# Mutating a helical minibinder against ribosomal protein mL53

A phenylalanine projects from a helix of the large ribosomal subunit protein mL53, offering a hydrophobic surface between basic residues on one side and acidic ones on the other. A 91-residue minibinder is modelled against this site.

Target sequence: MAPAFLAFVDKLAINFAPIAKSSRSARTFLFQITADGHKDLNPKLALAVNQNDSIRKPSIEVTYRDKKHLVIESGSLKVADIMRDIQKHAKKLQLEEDTKNSS

Starting binder: SRRRRNRRAVRVFRELAGVMLRSQLRFVRALSKHPKKMARKVRRVGREVARKVKKPAKKGKANSKTLLPIFNFLWDELDEITDEVEAEQLQ

Structure prediction before any mutation:
């Protein structure tokens, strides 16, 4: 099942060199979210995959639905670190939605 | 549905694995002192990965959890080939 924080993300760009060792976490992250069906969770999520052998610094670029932009330099991060970083702002948006929808 | 999710997971896996294998082939062909030997190693890894994916795909149990170990196997095998090519450059 794709991570719930993707519901608050409008755009996700994942940038890496396909065989670089520093790309392992970015590639694993990409595999997990797409294999688990990110489109089922958030059909409007625009996912861009930029695979280029020349990329030296893998990165994950996030645009949230409130237009906040986050860039994660993933080369020294594990998948859990990537997820934690994305979740920080998503938790804020979740709280705002929960407050708005409280009945 | 479970069958649609199974087909998606297998398709995504094969697509990403294909990108990695093609990029590794370009790498060994461009940089290895023994490009034919290294290309055979890459293709063997590709065949092993294809064989490993068949079981969960046939059983309808393909998802990120069941396929991740196969993805890690692919990654580890290609890293070893990269290390071999890089070691050639130090000699």
């Amino acid at each position: 099942m794709a991570p719930a924080f993707l519901a608050f993300v409008d755009k996700l760009a994942i940038n890496f060199a396909p065989i670089a060792k520093s790309s392992r976490s970015a590639r694993t992250f990409l595999f997990q979210i797409t294999a688990d069906g990110h489109k089922d969770l958030n059909p409007k999520l625009a996912l861009a995959v930029n695979q280029n052998d020349s990329i030296r610094k893998p990165s994950i670029e996030v645009t949230y639905r409130d237009k906040k932009h986050l860039v994660i330099e993933s080369g020294s991060l594990k998948v859990a670190d990537i997820m934690r970083d994305i979740q920080k702002h998503a938790k804020k948006l979740q709280l705002e939605e929960d407050t708005k929808n409280s009945s | 549905s479970r069958r649609r999710r199974n087909r998606r997971a297998v398709r995504v896996f094969r697509e990403l694995a294909g990108v990695m294998l093609r990029s590794q082939l370009r790498f060994v062909r461009a940089l290895s002192k023994h490009p034919k030997k290294m290309a055979r190693k890459v293709r063997r890894v590709g065949r092993e990965v294809a064989r490993k994916v068949k079981k969960p795909a046939k059983k309808g149990k393909a998802n990120s959890k069941t396929l991740l170990p196969i993805f890690n196997f692919l990654w580890d095998e290609l890293d070893e080939i990269t290390d071999e090519v890089e070691a050639e450059q130090l000699q």

Every structure and every verdict on binding here comes from computation, not experiment.

The phenylalanine is target Phe31, covered at the outset by binder Phe13 and Leu16 from helix 1 and Leu67 and Phe71 from helix 3. Helix 1 also meets the target's Pro18–Ile19 loop and pairs arginines with Asp40 and Asp53, while helix 3 presents aspartates to target Lys21 and Arg24. Each variant is made from and compared with the baseline, the best design so far.

## Q24M

Q24M is predicted to bind far worse than the starting design. Binder Gln24, in helix 1, rests against target Ile19, and with methionine the complex has no reliable pose. Methionine would seem a reasonable neighbour for isoleucine, so this contact does not explain the loss.

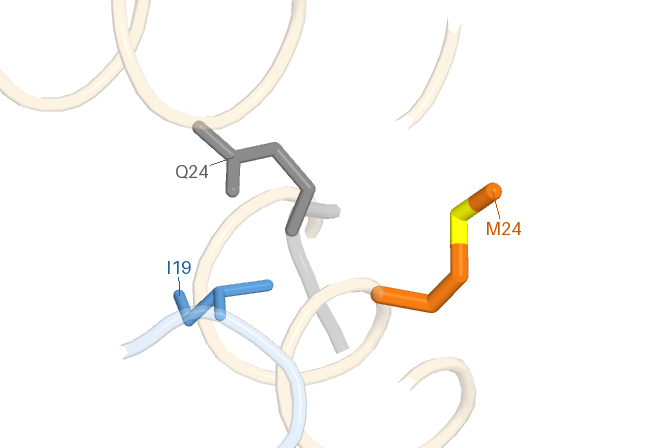
Q24M laid onto the earlier design's pose, with the old side chain in gray, the new one in orange and target Ile19 in blue. The close-ups each come from a single predicted structure, whose polar contacts are dashed; the text counts only contacts that most of the models share.

## V12N

The V12N mutation is predicted to be severely damaging. Binder Val12 sits against target Thr34 and Ala35, whereas asparagine only grazes Thr34. The pose shifts, and binder Arg8 loses its hydrogen bond to the target's Ala35 backbone and its contact with Gly37. A polar amide probably fits poorly where a compact hydrophobic group lay.

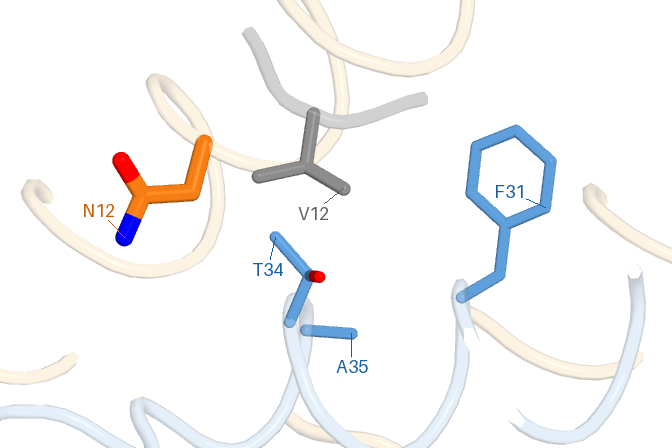
V12N beside target Phe31, Thr34 and Ala35.

## R26A

With R26A, predicted binding is far worse. Binder Arg26 forms a salt bridge from helix 1 to target Asp53. Alanine instead lies against target Pro18 and Gln51 in a shifted pose, with contacts rearranged as far away as binder Arg8. A new salt bridge from binder Arg11 to target Asp40 does not compensate, suggesting that the original pair helps position the helix.

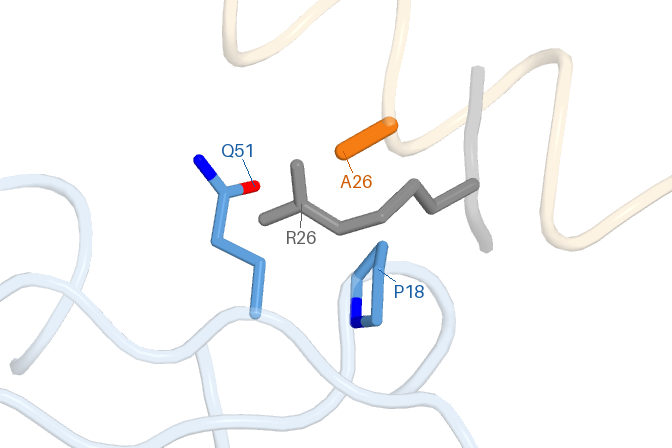
R26A with target Pro18 and Gln51, the old binder laid onto the new pose.

## L16M

L16M is predicted to bind better and becomes the baseline. Both side chains reach from helix 1 to target Leu30 and Phe31. The unbranched, flexible methionine may mould itself more closely to this hydrophobic patch, though the unchanged partners leave the cause uncertain.

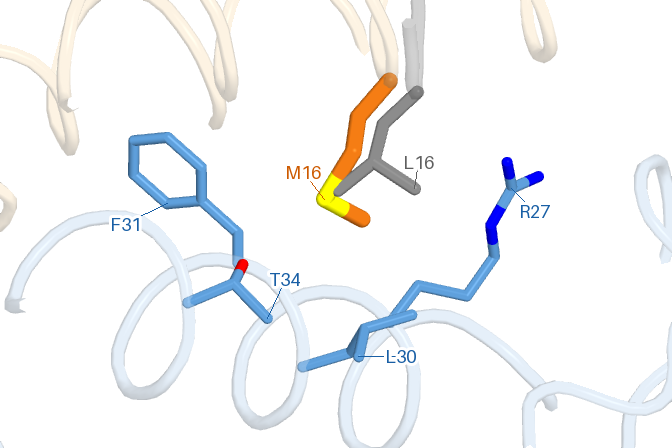
L16M among target Arg27, Leu30, Phe31 and Thr34.

## N6R

The N6R variant is predicted to bind far worse. Neither side chain, near the start of helix 1, keeps a steady contact with the target. Yet the pose moves, separating binder Val12 from target Phe31 and breaking the hydrogen bond from binder Arg8 to the target's Ala35 backbone. Extra positive charge in an arginine-rich stretch might disturb the helix, but no direct contact accounts for the effect.

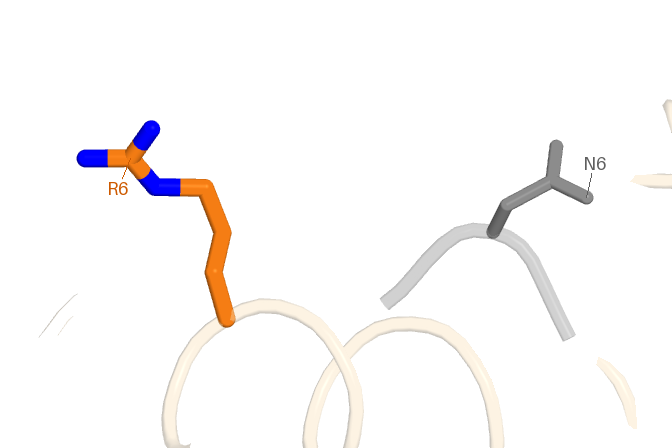
N6R with the old binder laid onto the new pose and no target residue near enough to draw.

## F71Q

F71Q, in helix 3, is predicted to be highly damaging. Binder Phe71 lies across target Arg27, Thr28 and Phe31, and the glutamine variant cannot be placed with confidence. The ring probably supplies a broad nonpolar face, suited to the target's own ring and the arginine's hydrocarbon stem, that an amide cannot replace.

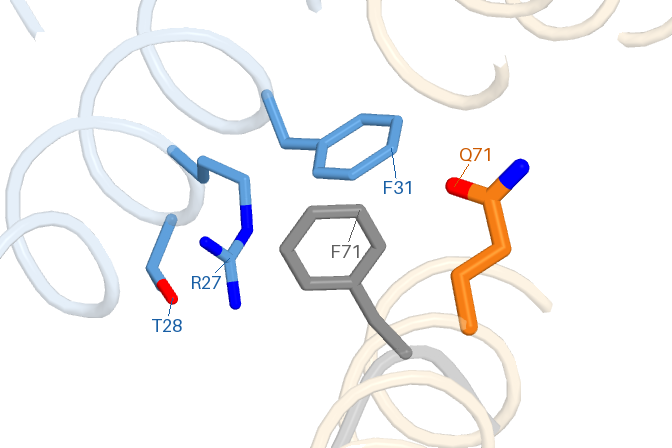
F71Q facing target Arg27, Thr28 and Phe31.

## F71N

For F71N, the prediction is also far worse binding. The ring's contacts with target Arg27, Thr28 and Phe31 again give way to an uncertain pose. Amides of different lengths fare alike, which points to the loss of hydrophobic bulk as the likely cause.

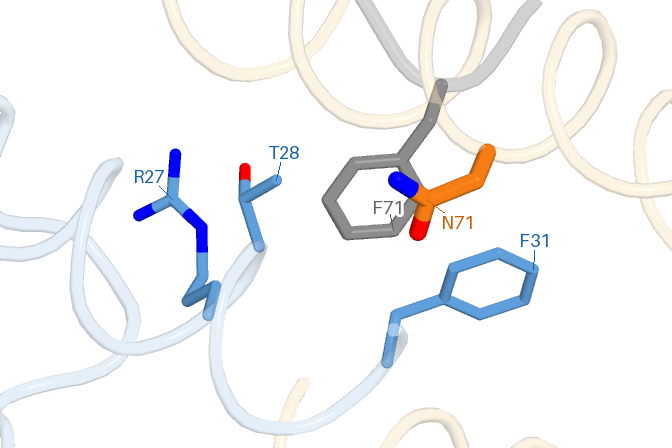
F71N alongside target Arg27, Thr28 and Phe31.

## R8W

R8W is predicted to bind far worse. In the baseline, binder Arg8 hydrogen-bonds to the backbone of target Ala35 and Asp36, leans on Gly37 and forms a salt bridge with Asp40. No dependable pose emerges with tryptophan. Its rigid, neutral ring presumably cannot serve both the backbone carbonyls at a helix end and a nearby carboxylate as arginine can.

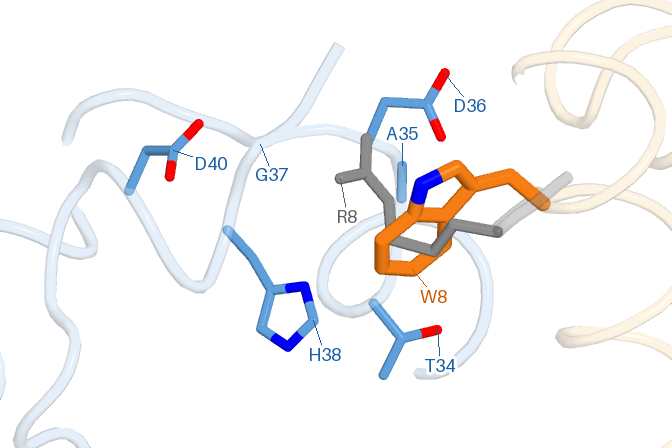
R8W near target Thr34, Ala35, Asp36, Gly37, His38 and Asp40.

## D76A

The D76A mutation is predicted to be very damaging. It removes the salt bridge between binder Asp76 and target Arg24, leaving no trustworthy model of the complex. Binder Asp79 pairs with the same arginine in the starting design, but apparently cannot secure this part of helix 3 without its neighbour.

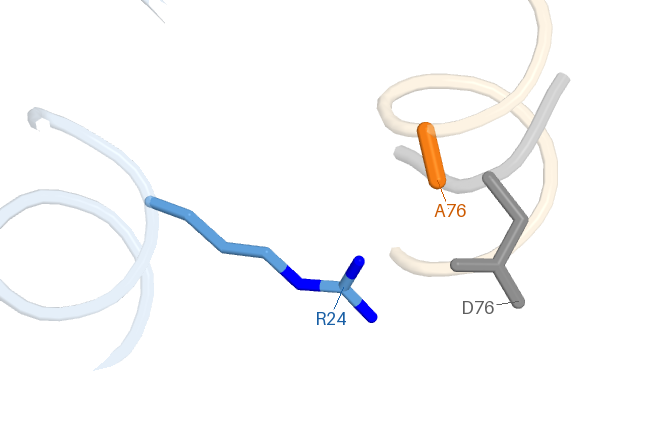
D76A laid onto the earlier design's pose, opposite target Arg24.

## L68N

L68N is predicted to bind worse. Leucine and asparagine both only brush target Thr28, Phe31 and Gln32 from helix 3. Binder Met16 gains contact with target Arg27, including a backbone hydrogen bond, and binder Trp75 reaches target Ile19, so the contacts offer no clear explanation. Asparagine's low helix propensity, or its polarity beside the hydrophobic patch, may be responsible.

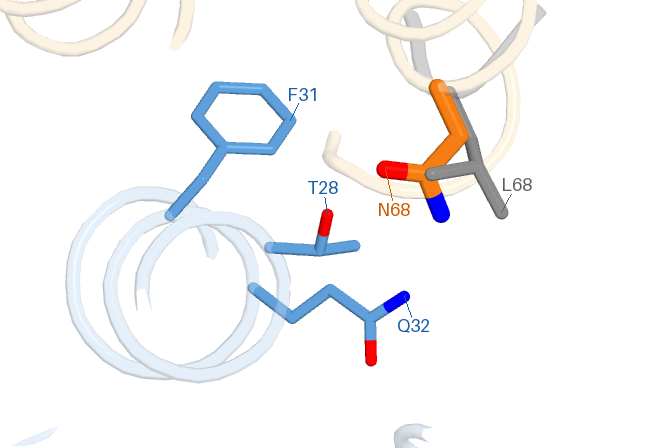
L68N next to target Thr28, Phe31 and Gln32.

## F27A

F27A is predicted to be tolerated, with binding about the same, and the baseline keeps phenylalanine. Binder Phe27 rests on target Ile19, which alanine scarcely reaches. Meanwhile binder Gln24 and Trp75 gain contact with Ile19, and binder Val19 with target Pro18, perhaps making up for the missing ring.

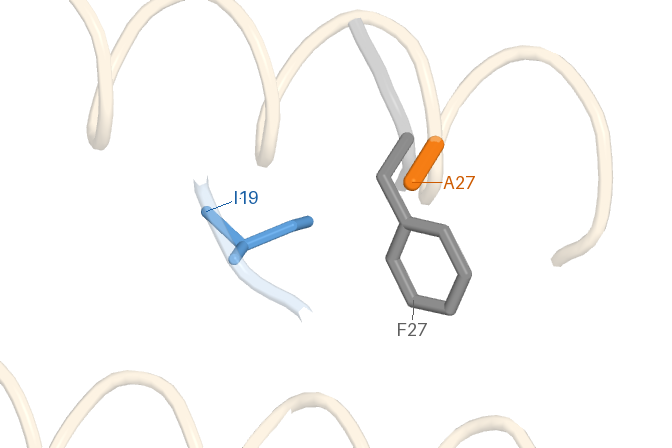
F27A beside target Ile19.

## V12M

With V12M, the design is predicted to bind far worse. Baseline Val12 nestles against target Phe31, Thr34 and Ala35, while methionine leaves the binder without a convincing placement. Taken with V12N, this suggests a tight space that needs a side chain both small and nonpolar.

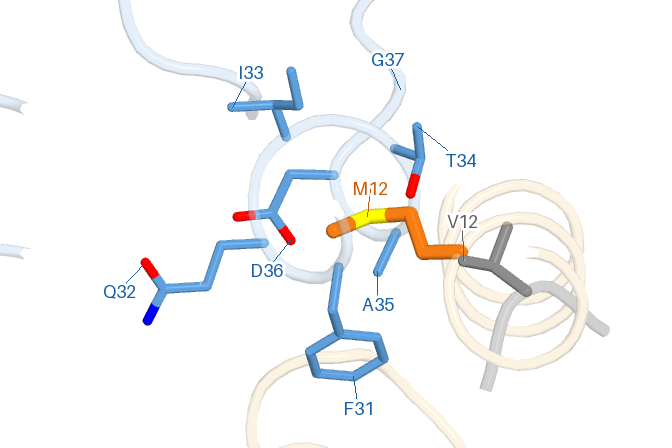
V12M laid onto the earlier design's pose, along target residues Phe31 through Gly37.

## T82Q

T82Q is predicted to be advantageous and joins L16M in the baseline. Binder Thr82, in helix 3, touches target Lys21, whereas glutamine hydrogen-bonds to the backbone of target Ile19. Binder Val19, Gln24 and Trp75 also gain the same loop contacts seen with F27A. A longer side chain that can reach Ile19 plausibly accounts for the benefit.

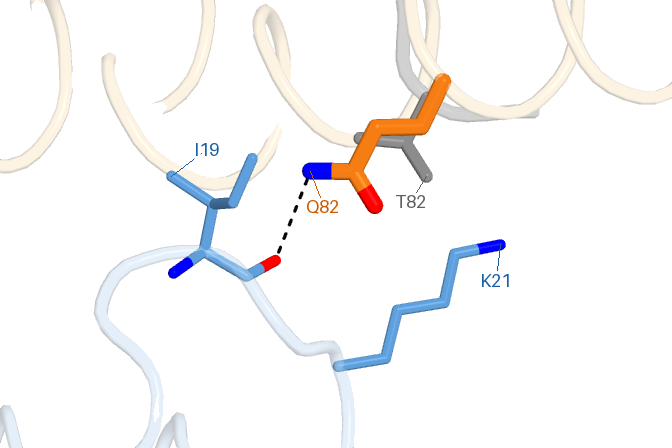
T82Q with target Ile19 and Lys21.

## A17L

Predicted binding is about the same with A17L, which is not carried forward. Neither residue at this helix 1 position consistently meets the target, probably explaining why the added bulk is tolerated. Binder Arg8 loses its hydrogen bond to the target's Asp36 backbone, and binder Trp75 its contact with target Ala20, at no evident cost.

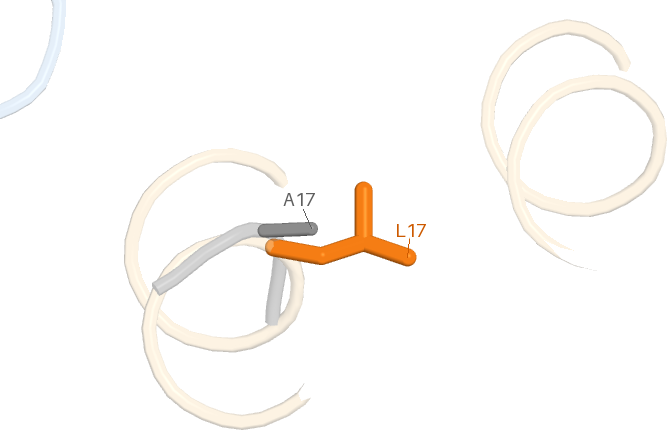
A17L, with no target residue close enough to be shown.

## W75Q

The W75Q variant is predicted to bind better and becomes the baseline. Binder Trp75 spreads over target Ile19, Ala20, Ser23, Arg24 and Arg27. Glutamine covers less, but stays against Arg24 and hydrogen-bonds to Arg27 and Thr28. This polar stretch of the target helix seems to reward well-placed hydrogen bonds more than aromatic bulk.

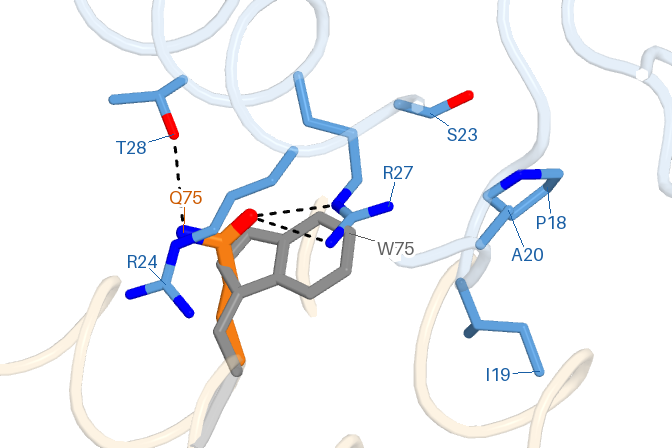
W75Q amid target Pro18, Ile19, Ala20, Ser23, Arg24, Arg27 and Thr28.

## Q82M

Q82M is predicted to be tolerated without a clear gain, so glutamine stays. The hydrogen bond from binder Gln82 to the target's Ile19 backbone is exchanged for methionine packing against the same residue. Reaching Ile19, which threonine does not do, may matter more than the kind of contact.

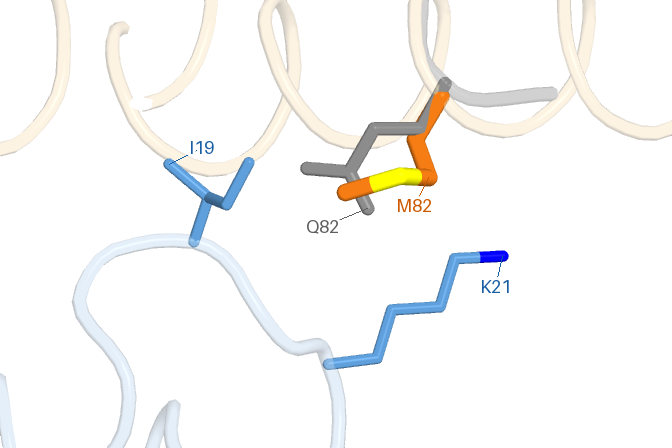
Q82M near target Ile19 and Lys21.

## L16M, W75Q and T82Q together

The best design overall carries L16M, W75Q and T82Q. It has a confidently modelled interface and is predicted to bind far better than the start.

Final binder: SRRRRNRRAVRVFREMAGVMLRSQLRFVRALSKHPKKMARKVRRVGREVARKVKKPAKKGKANSKTLLPIFNFLQDELDEIQDEVEAEQLQ

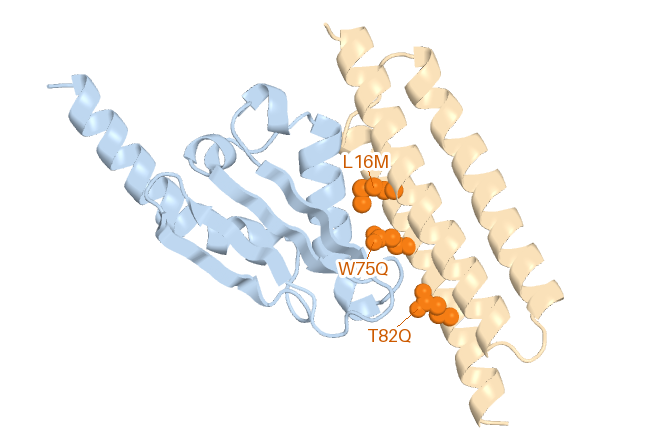
The whole final complex, with the target in pale blue, the binder in pale orange and the side chains changed by L16M, W75Q and T82Q as orange spheres.

## What mL53 wants from a binder

The predictions favor a hydrophobic centre around target Phe31, built from binder Val12, Phe13, Met16, Leu67 and Phe71. Among the residues tried, position 12 needs compact valine, position 16 prefers methionine to leucine, and position 71 needs its aromatic ring.

Around that centre, they favor complementary charges and hydrogen bonds. Binder Arg8 and Arg26 pair with target Asp40 and Asp53, and binder Asp76 with target Arg24; the replacement tried at each is predicted to be very damaging. Binder Ser64, Asp79 and Asp83 add polar contacts that no variant tests. Position 75 does better with glutamine, hydrogen-bonded to target Arg27 and Thr28, than with tryptophan. Position 82 appears to want enough length to reach target Ile19, whether from glutamine or methionine.

Alanine at binder position 27 and leucine at 17 are tolerated. The predictions argue against amides at 71, asparagine at 68, and added polarity or length at 12. They also disfavor methionine at 24 and arginine at 6, where the direct contacts give no warning, so even a position that does not touch the target deserves checking before it is changed.